The target was the N-terminal domain of a NifU protein, a family that helps assemble iron–sulfur clusters, taken from a marine sediment metagenome; the sequence may be one domain of a larger protein. The structures and every effect on binding described here came from prediction models, and none was measured in a laboratory.

Target sequence: MKNLNSNLILHFKKPHNFGEISCPDAVGKSGRPECPGNIIFTARINKNIIRDIKFKASGCSYTIAAASYLTTLSKNKDILKSTLITGKEIEKYLGKFPEGKRYVLDAAIHTLQNLISDYISKSHTENIL

Starting binder sequence: MSLIEIMVPIFELIMENMIFRLKPADGEPAGEDEDYEPSYPPEQQAFIDALDALLEFIEQNLQ

Predicted starting complex, target first:
Amino acid sequence: MKNLNSNLILHFKKPHNFGEISCPDAVGKSGRPECPGNIIFTARINKNIIRDIKFKASGCSYTIAAASYLTTLSKNKDILKSTLITGKEIEKYLGKFPEGKRYVLDAAIHTLQNLISDYISKSHTENIL
Amino acid sequence: MSLIEIMVPIFELIMENMIFRLKPADGEPAGEDEDYEPSYPPEQQAFIDALDALLEFIEQNLQ
Repeated sequence: MKNLNSNLILHFKKPHNFGEISCPDAVGKSGRPECPGNIIFTARINKNIIRDIKFKASGCSYTIAAASYLTTLSKNKDILKSTLITGKEIEKYLGKFPEGKRYVLDAAIHTLQNLISDYISKSHTENIL
Repeated sequence: MSLIEIMVPIFELIMENMIFRLKPADGEPAGEDEDYEPSYPPEQQAFIDALDALLEFIEQNLQ
């Protein structure tokens, strides 16, 4: 019963923030070839705050739950503070991930970091143009 | 071995190894800032329904 944490199961069964933002301010994707799961974030960002964020994902229950929970942590959060979210923080709520699934934590966090990097890049481009 | 001791590891293995594919539910999202209603393919939803039944059974028979 060590892998049947109630918070994990709730986020797997009823994921939060599933979907896609139309004309998003930023997009983040994970694409590690050795990882069977894929996570995509799209976000509405205003004044460096993630006002809305949605995800699409395919993968095991841990991939779905991690992506879902990470969107709840990052929604309405400053982008710099969002970069500070750790795998330990995710595991504190969802329960400890099995050794073979710990790469999922890194993939989800990397995807969020890619989202934020995409926003920053687009913001600098807009200022130049 | 109890039914719970047999069934829980089986469900844990499926949760670890099955590739779940979330889809938008039938119908499109209405308006801005609304979340899509998520759905799983029918066979994966059948697993989730079975998981719900197992969890309810465990709750009724807690030690």

The starting design was a 63-residue minibinder with two helices joined by a long loop. In the model, its helix 1 lay against the target's N-terminal helix, where V8, E12 and M15 met target M1, N3 and L4. The loop ran over target F18 and its neighbors, with L22, Y36 and P38 packed there and D35 paired with target K54. Y40 and helix 2 closed the far side around target F12, K13 and I9. Each step below was compared with the incumbent, the best design so far.

The first step tested M15->E in helix 1. M15 packed on target L4 and S61, and its backbone hydrogen-bonded to S61. With M15->E, the binder likely ranked far below the incumbent, which was kept. The model gave no reliable placement for E15. A negative charge probably suited the apolar side of this spot poorly.

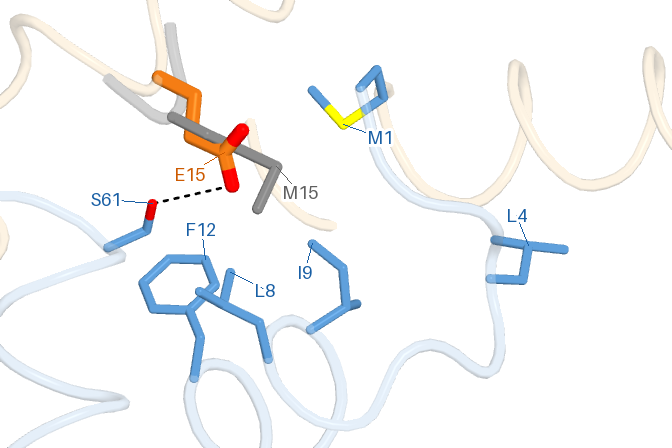
M15->E near target L4, F12 and S61, with the old side chain in gray, the new one in orange and the target's residues in blue. Dashes in these pictures mark polar contacts in a single prediction; a bond that most other predictions lack is treated as absent in the text.

The next step made Y40->M in the loop. Y40 packed on target F12, and its side chain hydrogen-bonded to that residue's backbone. Y40->M likely made the binder much looser than the incumbent, so it was dropped. The new contacts could not be modelled with confidence, but methionine has neither the hydroxyl nor the aromatic ring, which may explain the loss.

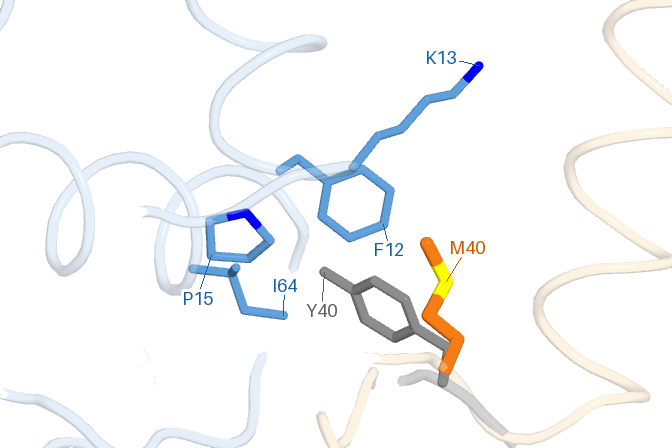
Y40->M beside target F12, K13, P15 and I64.

D35->N followed, at a loop residue that formed a salt bridge with target K54. Our calculations indicated that D35->N was roughly neutral toward complex formation, and the incumbent stayed. N35 held no lasting contact with the target. Asparagine is uncharged, so the salt bridge was lost, apparently at little cost.

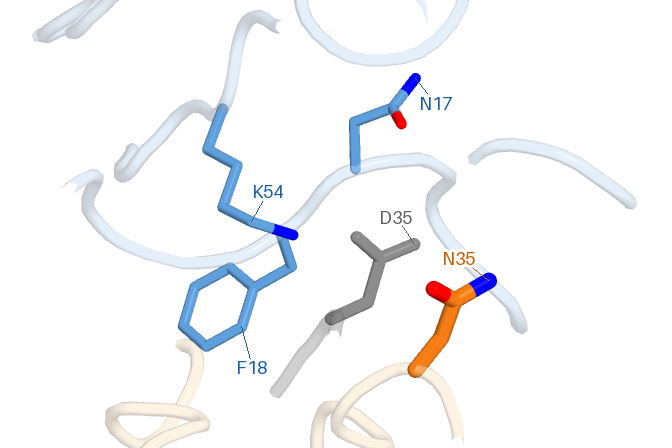
D35->N facing target N17, F18 and K54.

The following step combined I19->V/L51->R. I19, in the loop, packed on target G59; L51, in helix 2, only grazed target L4, I9 and F12. With both mutations, the binder likely ranked far below the incumbent, which was retained. Neither new residue could be placed confidently. A positive charge near those apolar residues is a plausible cause, but the pair was not separated.

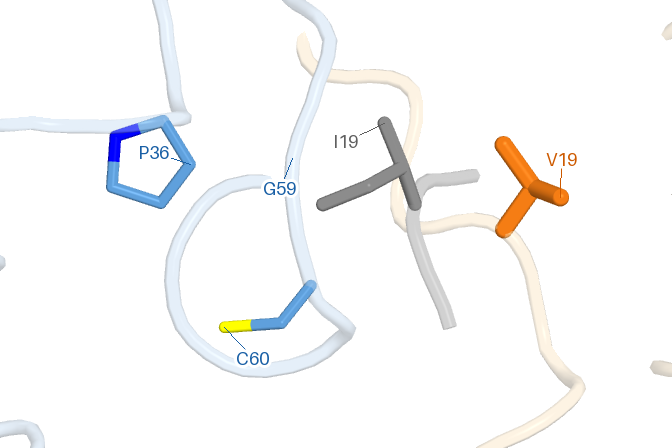
I19->V near target P36, G59 and C60, with the variant laid onto the earlier design's pose.

E34->Y came next, in the loop, where the backbone of E34 hydrogen-bonded to target K54. E34->Y likely made the binder neither tighter nor looser to any clear degree, and the incumbent carried on. Y34 packed on target F18, while the bond to K54 and the backbone pairing of Y36 with F18 both disappeared. The aromatic contact may have offset those losses.

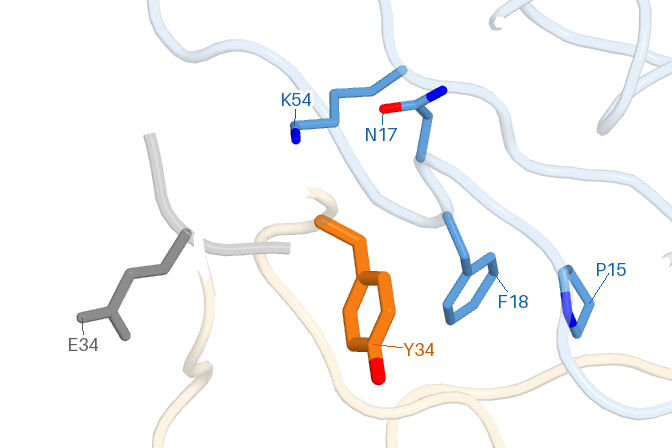
E34->Y near target P15, N17, F18 and K54, with the old binder laid onto the new pose.

The next mutation was L22->E. L22 sat in an apolar pocket formed by target P15, F18, F55 and I64. Our calculations indicated that L22->E was about neutral toward complex formation, so the incumbent was unchanged. E22 kept only F18 from that group but gained a salt bridge with target K56, and nearby E32 paired with target R44. These new charge pairs may have made up for the lost apolar packing.

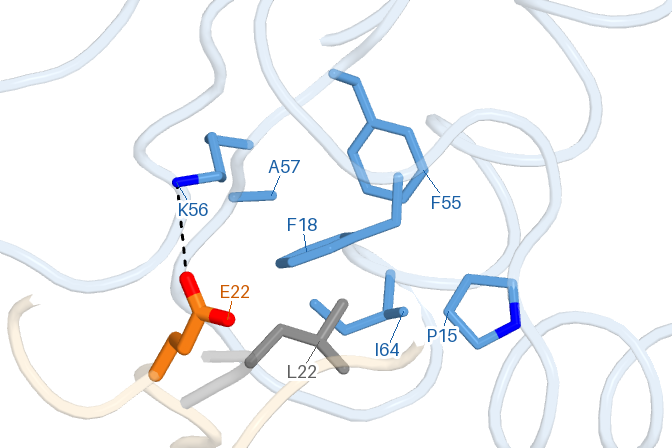
L22->E among target P15, F18, F55, K56, A57 and I64.

E16->V/L51->D was then tried. E16, near the end of helix 1, packed on target P98 and hydrogen-bonded to K101 through its backbone; L51 still only brushed target L4, I9 and F12. With these mutations, the binder likely ranked far below the incumbent, which remained in place. The model was unsure of both new residues. Aspartate puts a charge beside apolar side chains, but the share owed to each mutation is unknown.

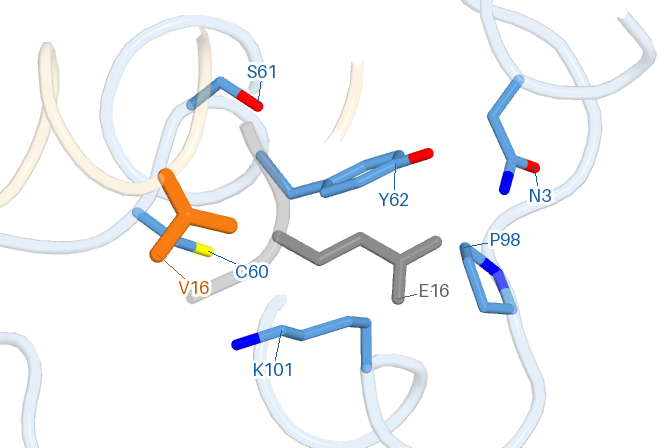
E16->V near target S61, Y62, P98 and K101, with the variant laid onto the earlier design's pose.

I48->W altered helix 2, where I48 packed on target F12 and K13. I48->W likely made the binder much looser than the incumbent, and it was not kept. No trustworthy contacts emerged for W48. Tryptophan is far larger than isoleucine and was probably too bulky for this spot.

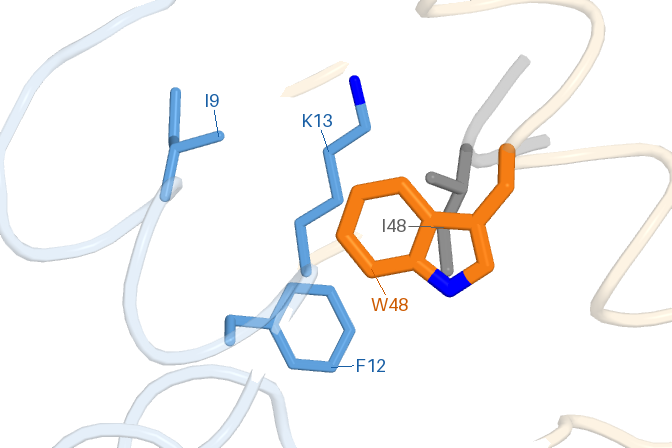
I48->W against target I9, F12 and K13.

Y36->W was tested in the loop. Y36 packed on target F18 and G19 and shared a backbone-to-backbone hydrogen bond with F18. Our calculations indicated that Y36->W favored complex formation, and it became the incumbent. W36 kept all these contacts and also reached target E20 and K56, while L55 gained packing on L4. The larger aromatic surface is the likely reason.

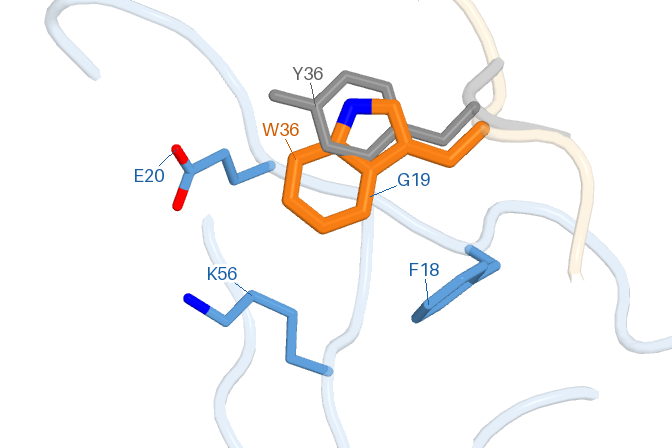
Y36->W over target F18, G19, E20 and K56.

The next step made R21->I, at a loop position with no lasting contact to the target. With R21->I, the binder likely ranked above the incumbent and replaced it. I21 made only slight contact with target S58, too little to account for the predicted gain.

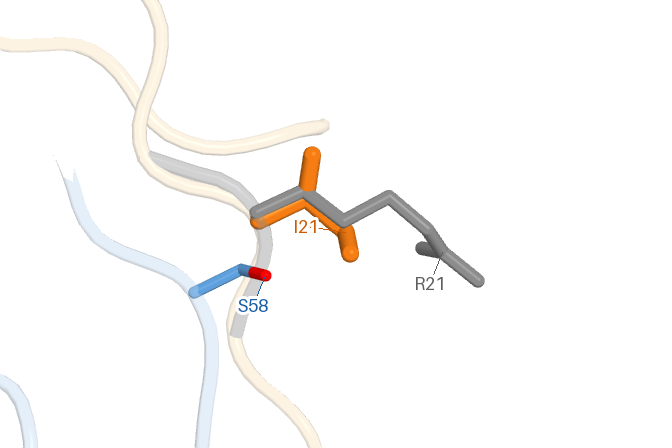
R21->I near target S58.

M18->H/I19->E changed two neighboring loop residues. M18 only skimmed target G59 and C60, while I19 packed on G59. The pair likely made the binder tighter than the incumbent and was carried forward. H18 and E19 touched the same target residues as before, so the contacts do not explain the gain, nor can it be assigned to either mutation.

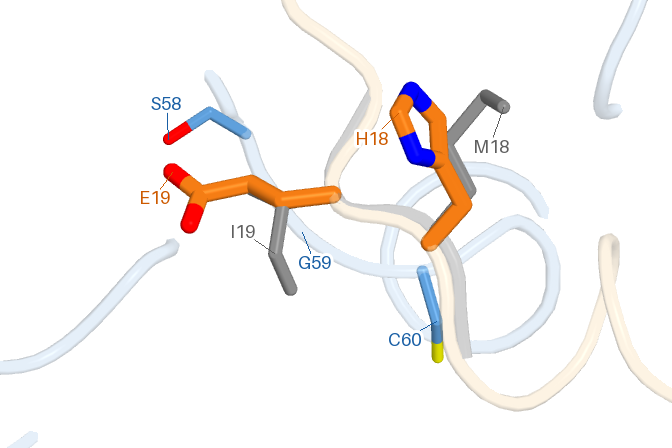
M18->H/I19->E beside target S58, G59 and C60.

L22->V/W36->Y came next. L22 still filled its pocket of target P15, F18, F55 and I64, and W36 covered F18, G19, E20 and K56. Our calculations indicated that the pair strongly disfavored complex formation, so the incumbent stood. V22 lost F55, Y36 lost E20 and K56, and D35 no longer packed on target N17. Both new side chains are smaller, which fits the reduced contact, but their effects were not separated.

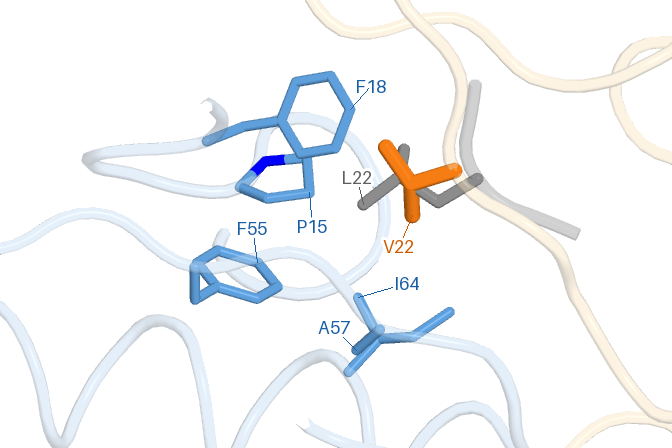
L22->V at target P15, F18, F55, A57 and I64.

D33->E/L51->P followed. D33, in the loop, packed on target I21, formed a salt bridge with R44, and hydrogen-bonded to S22 and, through its own backbone, to K54. L51 lightly touched target L4 and I9. With both mutations, the binder likely ranked far below the incumbent, which was kept. E33 held I21 and R44 but lost the hydrogen bonds and came close to the like-charged target D52. P51 packed on L4, though proline often disturbs helices; either change could be to blame.

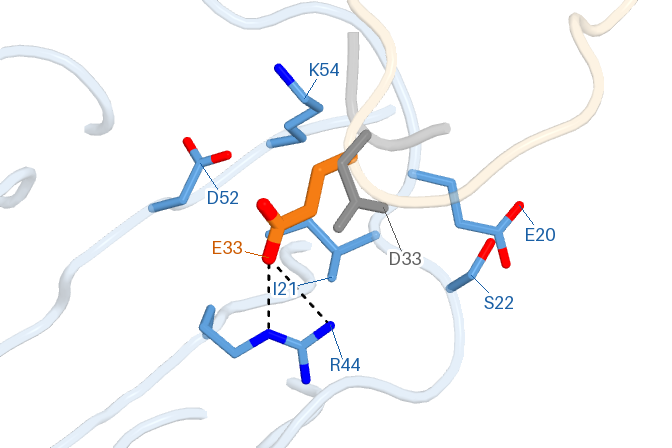
D33->E near target I21, S22, R44, D52 and K54.

L55->R was then made in helix 2, where L55 packed on target L4 and I9. L55->R likely made the binder much looser than the incumbent, and it was set aside. R55 still touched both residues, but E12 lost L4, L22 lost I64 and D33 lost a hydrogen bond to S22. A positive charge was probably a poor match for these two apolar side chains.

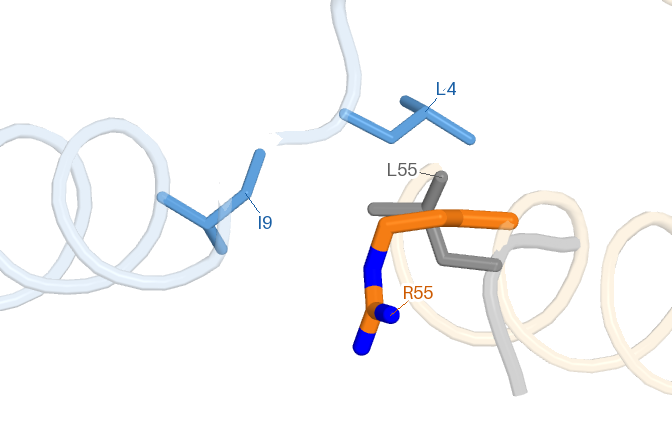
L55->R against target L4 and I9, with the old binder laid onto the new pose.

Y40->E/L51->F was the next pair. Y40 still hydrogen-bonded to the backbone of target F12 and packed on F12 and I64; L51 grazed L4 and I9. Our calculations indicated that the pair strongly disfavored complex formation, leaving the incumbent as it was. Neither replacement had a dependable modelled position. Glutamate lacks tyrosine's ring, which may have mattered, but L51->F could also have contributed.

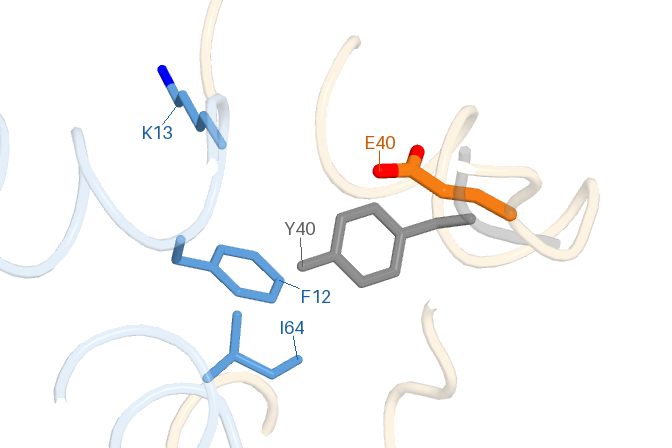
Y40->E near target F12, K13 and I64.

W36->Y was tested by itself, at the residue spanning target F18, G19, E20 and K56. With W36->Y, the binder likely ranked far below the incumbent, which was retained. Y36 kept F18 and G19 but lost E20 and K56; D33 also lost hydrogen bonds to S22 and K54, and D35 lost N17. The smaller ring probably covered too little of the target.

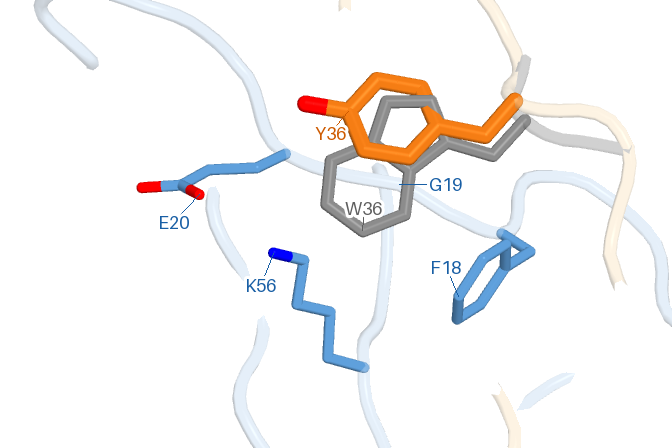
W36->Y over target F18, G19, E20 and K56.

The best design overall therefore carried Y36->W, R21->I and M18->H/I19->E, and was predicted to bind far better than the starting design.

Final binder sequence: MSLIEIMVPIFELIMENHEFILKPADGEPAGEDEDWEPSYPPEQQAFIDALDALLEFIEQNLQ

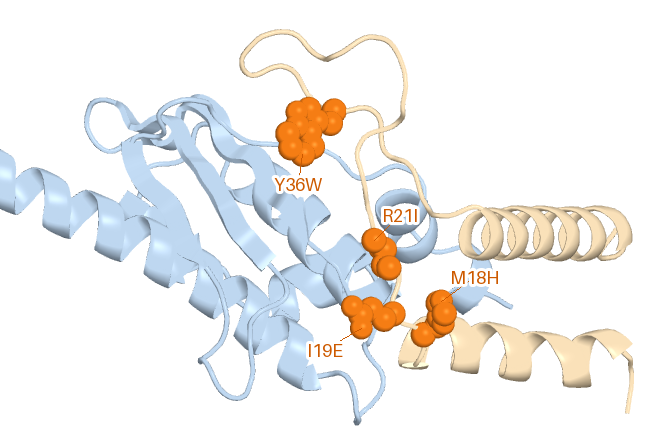
The whole final complex, with the target in pale blue, the binder in pale orange and the side chains that differ from the start as orange spheres.

Taken together, the predictions favor a binder that covers target F18 through K56 with a broad aromatic side chain: tryptophan at position 36 gained over tyrosine, and reverting it alone was costly. Around target L4, I9 and F12, they favor apolar side chains of moderate size. M15 and L55 did not tolerate charge, and I48 did not tolerate tryptophan. Tyrosine is the safest choice at position 40, since methionine alone was costly there and glutamate failed alongside a second mutation.

Position 22 is less clear: glutamate was tolerated in the starting design, probably helped by target K56, whereas valine was tested only together with the loss of W36. Aspartate at 33 makes a dense set of polar contacts with target S22, R44 and K54 and seems worth keeping, although its one replacement was paired with L51->P. Every change at L51 accompanied another mutation and ranked far lower, so leaving it as leucine is prudent rather than proven. Positions 34 and 35 each accepted a change in the starting design. Near target S58 to C60, isoleucine at 21 and the histidine–glutamate pair at 18 and 19 were favored for reasons the contacts do not show. Above all, the predictions advise against placing charge on the apolar L4 and I9 surface or trimming the aromatic cover over F18.